A nanobody against a phage tail assembly protein

A protein surface that mixes hydrocarbon with charge poses a problem for any partner. Nonpolar side chains gain from being covered, whereas polar groups give up their water at a cost that a new hydrogen bond or ion pair must repay. The target here, a phage tail assembly protein from Hyphomicrobiales, offered such a surface on its helices and adjoining loops. All structures and binding effects described below were predicted by computation, and none was measured.

Target sequence: MSEPVKVKLSTTYKLAGVETDEITIREPKVADLITVESVSNGGGNNAVLTLMIAQLSGATQPEIAQFSISDYKRCSKIVTPFLIEASADGDA

Starting nanobody: QVQLQESGGGLVQAGGSLRLSCAASGSKRPPLAMGWYRQAPGKQREFVAISDPVENKYAGSVKGRFTISRDNAKNTVYLQMNSLEPEDTAVYYCNVIILRRSYWGQGTQVTVSA

This is the structural model for those sequences.
């Protein structure tokens, strides 16, 4: 999946200085995964997911944290596969 | 070091039930996803069920008969297996995913006799 995914939101939010009811989530690079792991340092799964959504959309984590639970889950559905997909080198 | 403690396997007659448990420990952060795979003799390991932050997913062959659940305070995943059939006979492996790293249990034998 190389193209960014557009997610329609239930209402208008201010994201990265822009009023919008849509968020665009790009595919992560390795650097994004490293950043989320480092910044979340022992945090819970919601912290990891909000950070990943923020990292891939250009919004901030506090902005993502303002989402309704349903909007958050829509975005989480897009990013969760990137975090649970086994690596090609997979350890048994 | 991540450690997985599996339990609940055994021998049961067709139509019976078993509940598998897998507790994860030794990780700084909670598992993102926890689930189960199984491998029958001479076959490839196959997906059974997984619980992630968004939803629970099941293989078609077990949907409606098996239920996955989690106790996040204990980092434990359960598999309730009802209406067991001889075709469910396999070694069941716990699978735990922490930030794209996959960890596997030693496996527990489930045997369903006619």

Residues are numbered sequentially along each chain, without an antibody numbering scheme. In the starting model, the nanobody's CDR1 met the target around Ser40 and Asn45, CDR2 lay against Leu49, Ser76, Lys77 and Thr80, and CDR3 reached Leu33, Glu37 and the stretch from Phe82 onward. Each mutant was made from the best design so far, called the reference, and compared with it.

With valine in place of Leu32, in CDR1, the nanobody was predicted to bind worse. Leucine had rested on the target's Asn45, Leu83 and Ile84. The mutant could not be placed reliably, but valine is a carbon shorter and may have failed to reach this largely nonpolar surface.

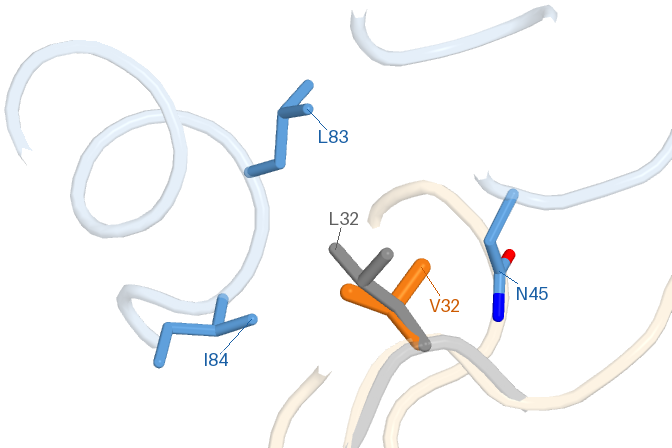
Valine in place of Leu32, laid onto the reference pose near target Asn45, Leu83 and Ile84, with the old side chain gray, the new one orange and target residues blue. Dashes in these pictures mark polar contacts in a single prediction; the discussion ignores those that don't recur across predictions.

Histidine in place of Pro30, also in CDR1, left computed binding about the same. Both residues only grazed the target's Gly43, Gly44 and Asn45, so the imidazole apparently found no new partner. The reference was kept.

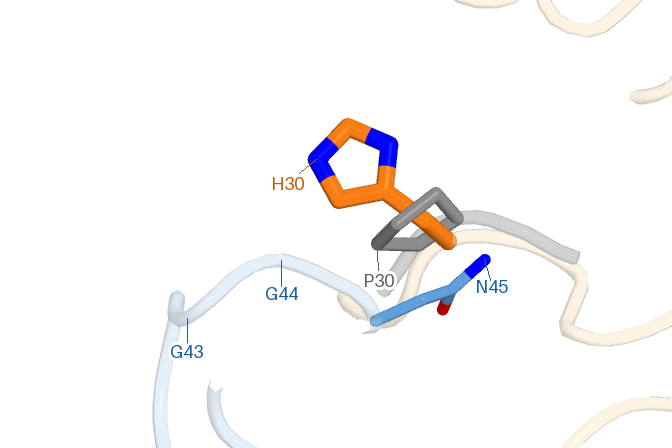
Histidine in place of Pro30, beside target Gly43, Gly44 and Asn45.

Tryptophan in place of Pro31, together with glutamate in place of Arg100 in CDR3, sent computed binding down. The backbone of Pro31 had formed a hydrogen bond with the target's Asn45. Arg100 had lain against target Leu33, Phe82 and Leu83 and hydrogen-bonded to the main chain of Phe82, Leu83 and Glu85. No dependable pose emerged, and either the added bulk or the reversed charge could have been responsible.

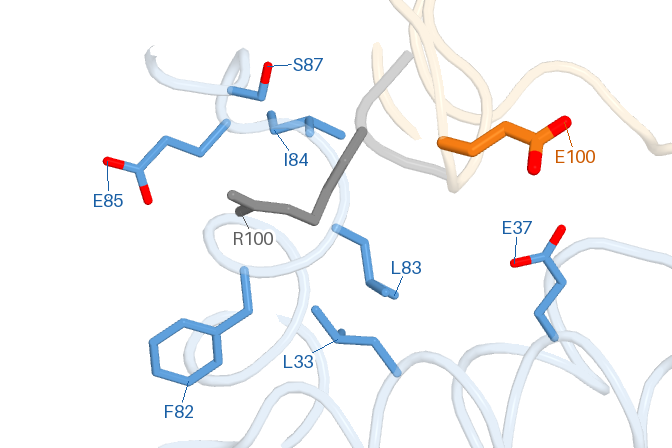
Glutamate in place of Arg100, laid onto the reference pose near target Leu33, Glu37 and Phe82 to Glu85.

A mutant with phenylalanine in place of Arg100 and lysine in place of Arg101 was predicted to bind better, and it became the reference. The hydrogen bonds of Arg100 disappeared, but the phenyl ring settled among the target's Leu33, Val36, Glu37, Val48, Met52 and Leu83, and its backbone bonded to Ser87. Lys101 merely brushed Ser87, where arginine had made a salt bridge with target Asp91.

The rest of the nanobody adjusted as well. Arg29 moved a hydrogen bond from the backbone of target Glu37 to that of Gly43, and Ile50 took over from Leu32 and Ile97 in covering target Ile84. Burial of the ring in a nonpolar pocket plausibly outweighed the lost polar contacts, although this pair alone could not separate the two mutations.

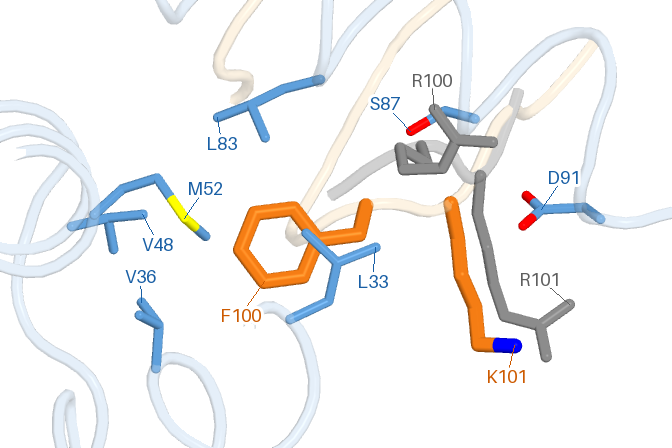
Phenylalanine in place of Arg100 and lysine in place of Arg101, with target Leu33, Val36, Val48, Met52, Leu83, Ser87 and Asp91.

Glutamine in place of Glu55 in CDR2, combined with alanine in place of Leu99 in CDR3, drove computed binding far down. Glu55 had been at the fringe of the target's Lys77, and Leu99 had leaned on target Glu37. The mutant's pose was uncertain. Removal of a charge near the lysine, loss of packing beside the pocket, or both might account for the drop.

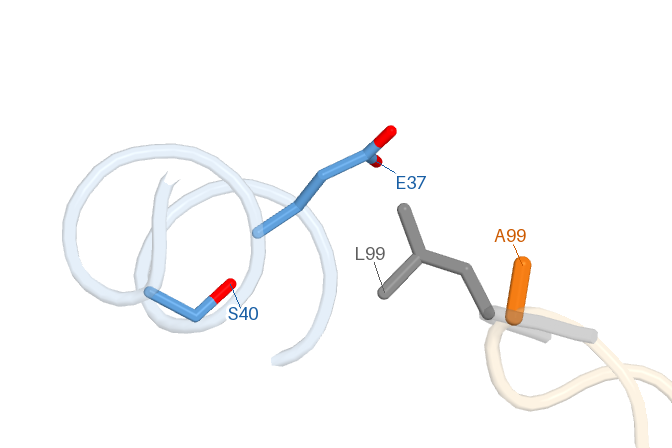
Alanine in place of Leu99, near target Glu37 and Ser40.

With leucine in place of Phe100 and glutamate in place of Lys101, the nanobody was predicted to bind worse. No trustworthy pose showed why. Leucine would offer the pocket less surface than the ring had, and glutamate would bring negative charge toward the target's acidic Glu37 and Asp91, so neither mutation could be singled out.

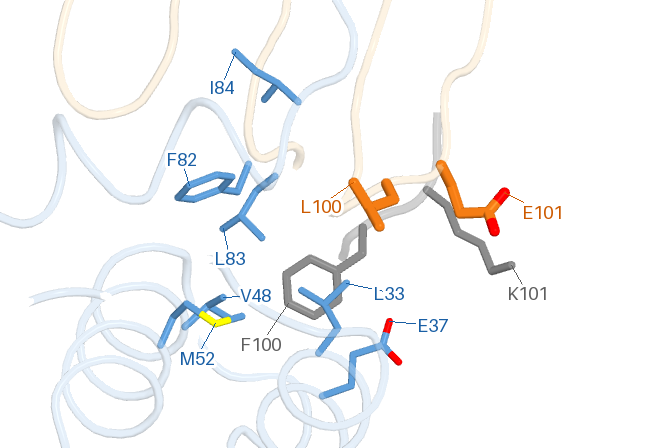
Leucine in place of Phe100 and glutamate in place of Lys101, with target Leu33, Glu37, Val48, Met52 and Leu83.

Computed binding went down with isoleucine in place of Ala33, in CDR1, and serine in place of Phe100. The methyl group of Ala33 had sat against the target's Ile84, where a branched chain might be crowded, while a small polar serine would leave the pocket mostly empty. The two effects could not be disentangled, and the mutant had no well-defined pose.

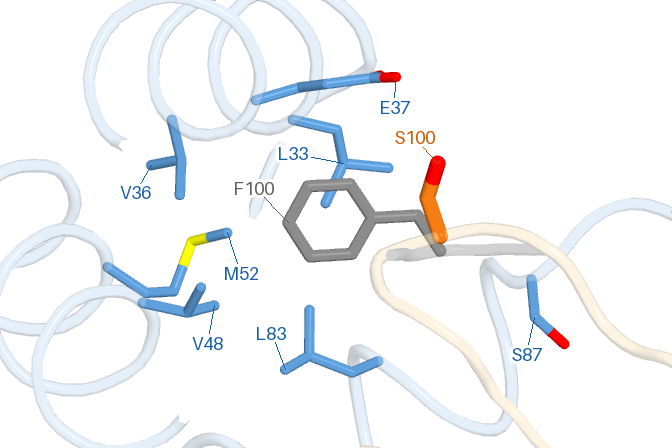
Serine in place of Phe100, among target Leu33, Val36, Glu37, Val48, Met52 and Leu83.

Tyrosine in place of Phe100 was predicted to bind far worse. The only addition was a hydroxyl on the ring that had nestled among the target's Leu33, Val36, Val48, Met52 and Leu83. Although the mutant could not be positioned with confidence, the likely inference was that the pocket, entered in this orientation, had neither room nor a hydrogen-bonding partner for that group.

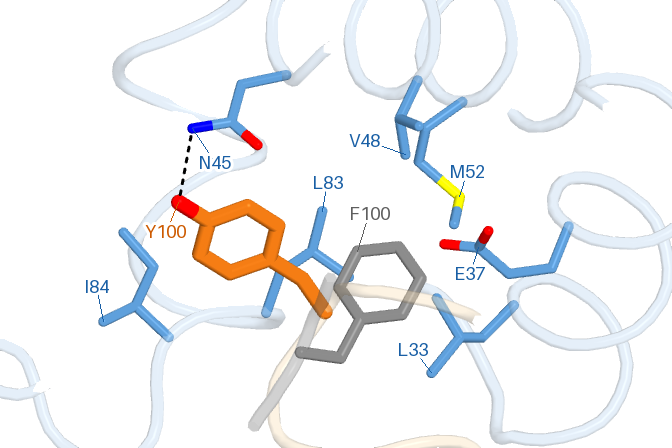
Tyrosine in place of Phe100, with target Leu33, Glu37, Val48, Met52 and Leu83.

Isoleucine in place of Leu99 made no real difference to computed binding, and it was not adopted. The isomer stayed on the target's Glu37 and also reached Val48. The nanobody's Arg29 regained its hydrogen bond to the Glu37 backbone, but Phe100 lost touch with target Val36, and these shifts may have cancelled.

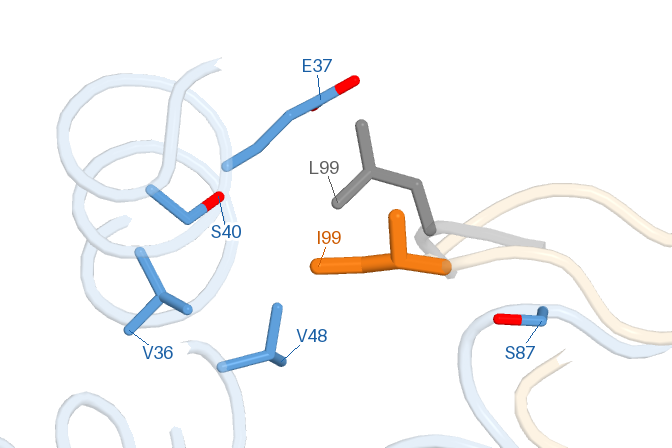
Isoleucine in place of Leu99, near target Val36, Glu37, Ser40 and Val48.

Tyrosine in place of Arg29, in CDR1, lowered computed binding. The arginine had hydrogen-bonded to the target's Ser40 and to the backbone of Gly43. A rigid phenol probably could not reproduce the reach and multiple donors of the guanidinium side chain, though no reliable pose was available to show this.

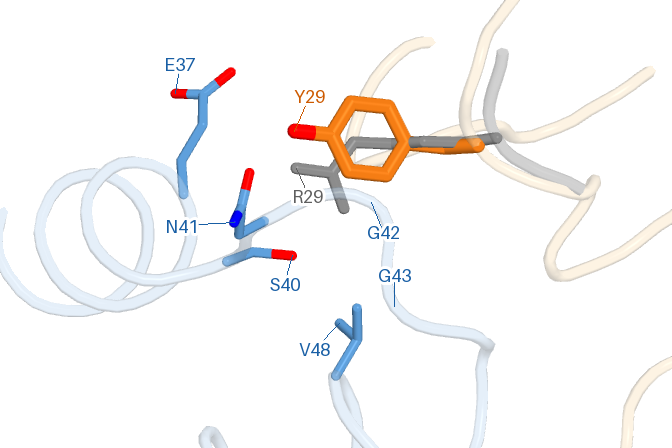
Tyrosine in place of Arg29, beside target Glu37 and Ser40 to Gly43.

The mutant with tyrosine in place of Glu55 was predicted to bind worse. Glutamate had made only glancing contact with the target's Lys77, and the mutant's placement was unclear, so contacts explained little. An attraction between opposite charges, which can act without close packing, may have been lost.

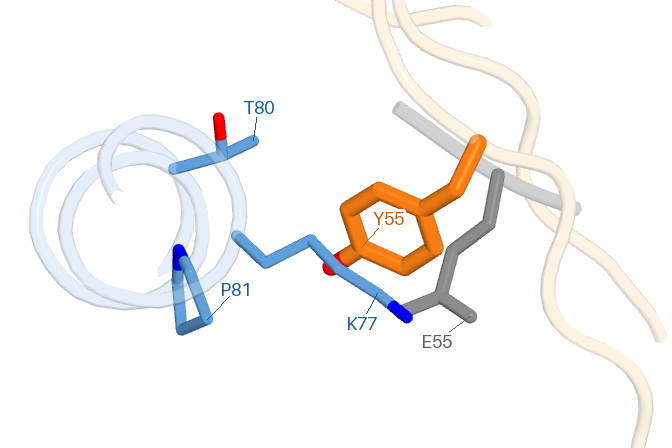
Tyrosine in place of Glu55, near target Lys77, Thr80 and Pro81.

With phenylalanine in place of Lys101, computed binding fell. Lysine had scarcely met the target's Ser87, and the mutant yielded no convincing pose. Direct contacts thus gave no explanation, but a positive charge may have been useful in the vicinity of target Glu37 and Asp91.

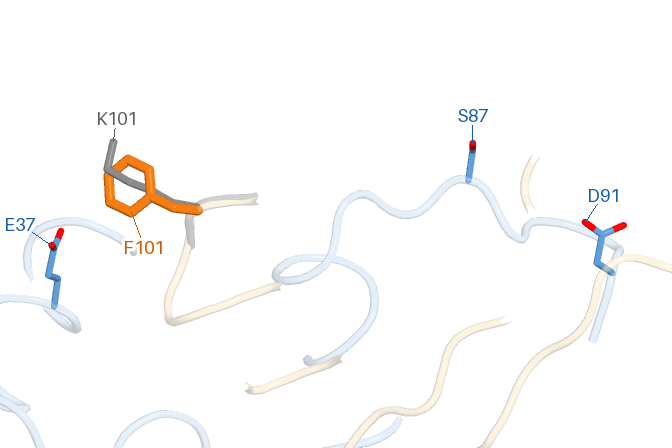
Phenylalanine in place of Lys101, near target Glu37, Ser87 and Asp91.

Arginine in place of Lys101 was predicted to bind about as well as the reference, which kept its lysine. The restored arginine skimmed the target's Glu37 and Ser87 without recovering the salt bridge to Asp91. Because this mutant differed from the starting nanobody only by Phe100, it assigned the earlier gain to the phenylalanine.

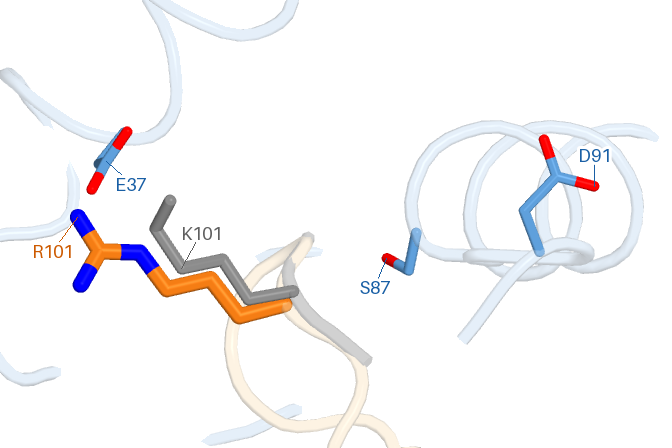
Arginine in place of Lys101, near target Glu37, Ser87 and Asp91.

Glutamate in place of Leu32 sent computed binding sharply down. In the reference, leucine lay on the target's Asn45 and Leu83, close to Val48 and Leu49. The mutant had no settled pose, but a carboxylate in these surroundings would presumably shed its water with no positive charge to compensate.

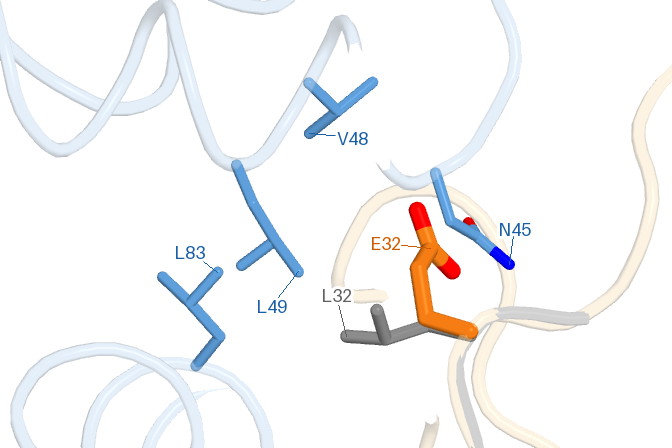
Glutamate in place of Leu32, laid onto the reference pose near target Asn45, Val48, Leu49 and Leu83.

With phenylalanine in place of Leu32, the nanobody was predicted to bind better. The ring kept the contacts with the target's Asn45 and Leu83 and extended to Leu49 and Thr80, while the nanobody's Ile97 returned to target Ile84. Taken with valine and glutamate, this suggested a patch that rewarded a large nonpolar side chain. The mutant, carrying Phe32, Phe100 and Lys101, became the reference.

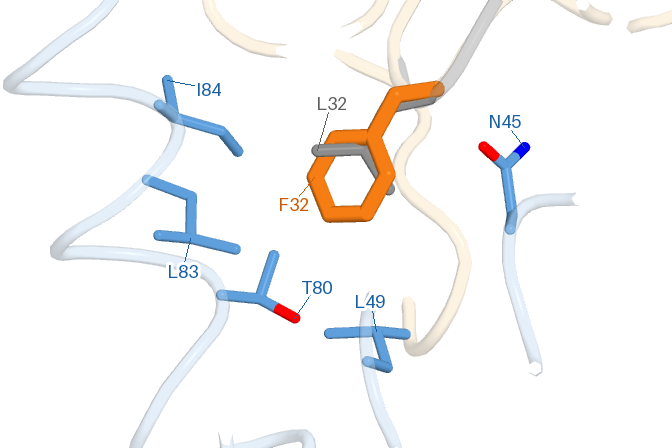
Phenylalanine in place of Leu32, with target Asn45, Leu49, Thr80, Leu83 and Ile84.

Glycine in place of Pro30 brought computed binding down. In the new reference the proline rested against the target's Gly44, whereas glycine made only a faint contact with Asn45. The loss of that packing, perhaps with a more flexible CDR1, was a reasonable explanation.

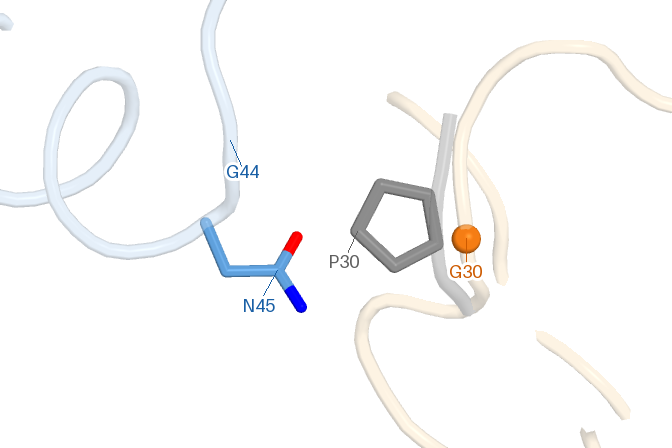
Glycine in place of Pro30, beside target Gly44 and Asn45.

Lysine in place of Phe100 was predicted to bind worse. It formed a salt bridge with the target's Glu37 and a backbone hydrogen bond to Ser87, but abandoned Leu33, Val36, Val48, Met52 and Leu83. The nanobody's Phe32 and Pro53 picked up contacts with target Ile84 and Asn45, respectively. An ion pair at the rim and these additions evidently did not repay the emptying of the pocket.

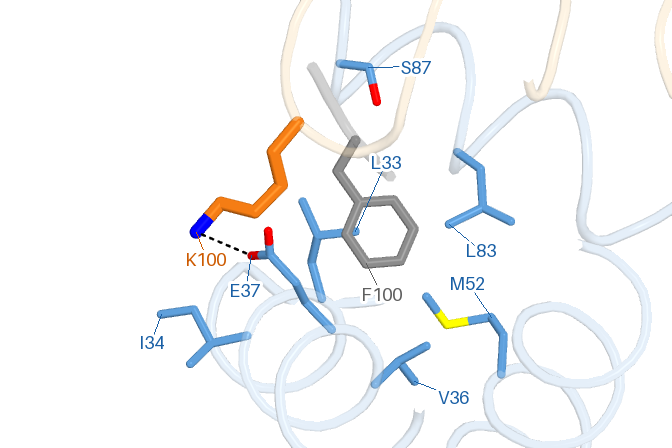
Lysine in place of Phe100, with target Leu33, Val36, Glu37, Met52, Leu83 and Ser87.

Isoleucine in place of Leu99, now in the presence of Phe32, raised computed binding, and this mutant became the reference. Like leucine, it lay against the target's Glu37, so the differences were elsewhere. The nanobody's Arg29 gained a hydrogen bond to the Glu37 backbone, Phe100 gained a main-chain hydrogen bond with target Ala88, and Asp52 drew away from target Ile84. The β-branched residue may have adjusted how CDR3 sat, a benefit not seen when position 32 held leucine.

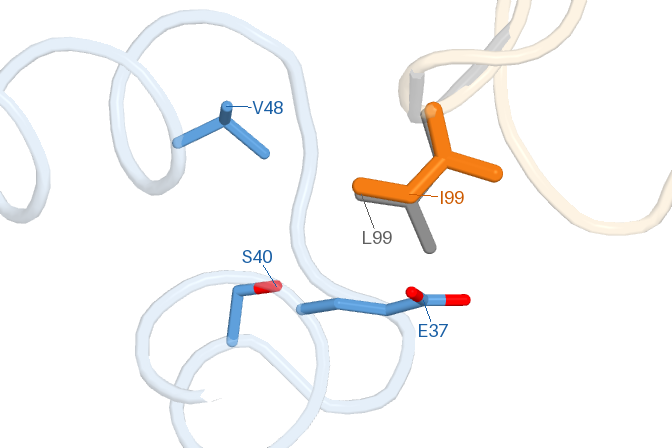
Isoleucine in place of Leu99, near target Glu37, Ser40 and Val48.

Serine in place of Pro30 was predicted to bind worse. As with glycine, packing on the target's Gly44 gave way to a marginal contact with Asn45, and the bond between the nanobody's Phe100 and target Ala88 was also lost. Since histidine had been tolerated in an earlier reference, side-chain bulk may have mattered here as much as proline's rigidity.

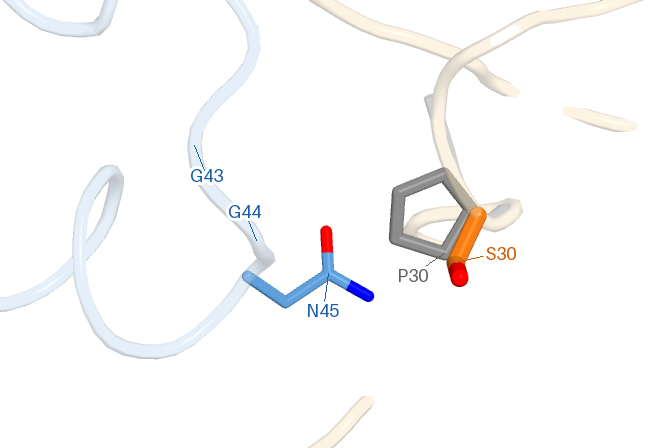
Serine in place of Pro30, beside target Gly43, Gly44 and Asn45.

The best design overall therefore carried phenylalanine in place of Leu32, isoleucine in place of Leu99, phenylalanine in place of Arg100 and lysine in place of Arg101. It was predicted to bind far better than the starting nanobody, although its modelled interface was only moderately certain.

Final nanobody: QVQLQESGGGLVQAGGSLRLSCAASGSKRPPFAMGWYRQAPGKQREFVAISDPVENKYAGSVKGRFTISRDNAKNTVYLQMNSLEPEDTAVYYCNVIIIFKSYWGQGTQVTVSA

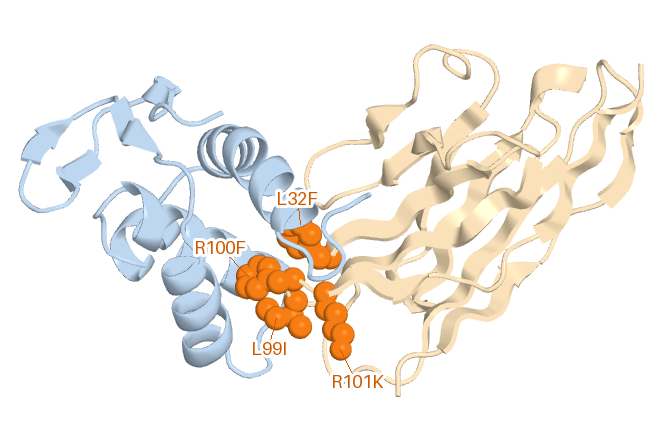
The whole final complex, with the target pale blue, the nanobody pale orange and the side chains that differ from the start as orange spheres.

For this target, the predictions favored two phenyl rings at the heart of the interface. Binder position 100 filled the pocket formed by target Leu33, Val36, Val48, Met52 and Leu83, and position 32 covered target Asn45, Leu49, Thr80 and Leu83. Beside them, isoleucine was preferred at binder position 99 once Phe32 was present. The binder's Ala33, Ile50 and Ile97 covered target Ile84 in the model, though none was varied alone.

At the edges, the predictions favored arginine at binder position 29 for hydrogen bonds to target Ser40 and the nearby backbone, proline at 30 against target Gly44, lysine or arginine at 101 and, more tentatively, glutamate at 55 near target Lys77. They disfavored a hydroxyl on the ring or a charged side chain at 100, a shorter or acidic residue at 32, glycine or serine at 30, and the aromatic replacements tried at 29, 55 and 101.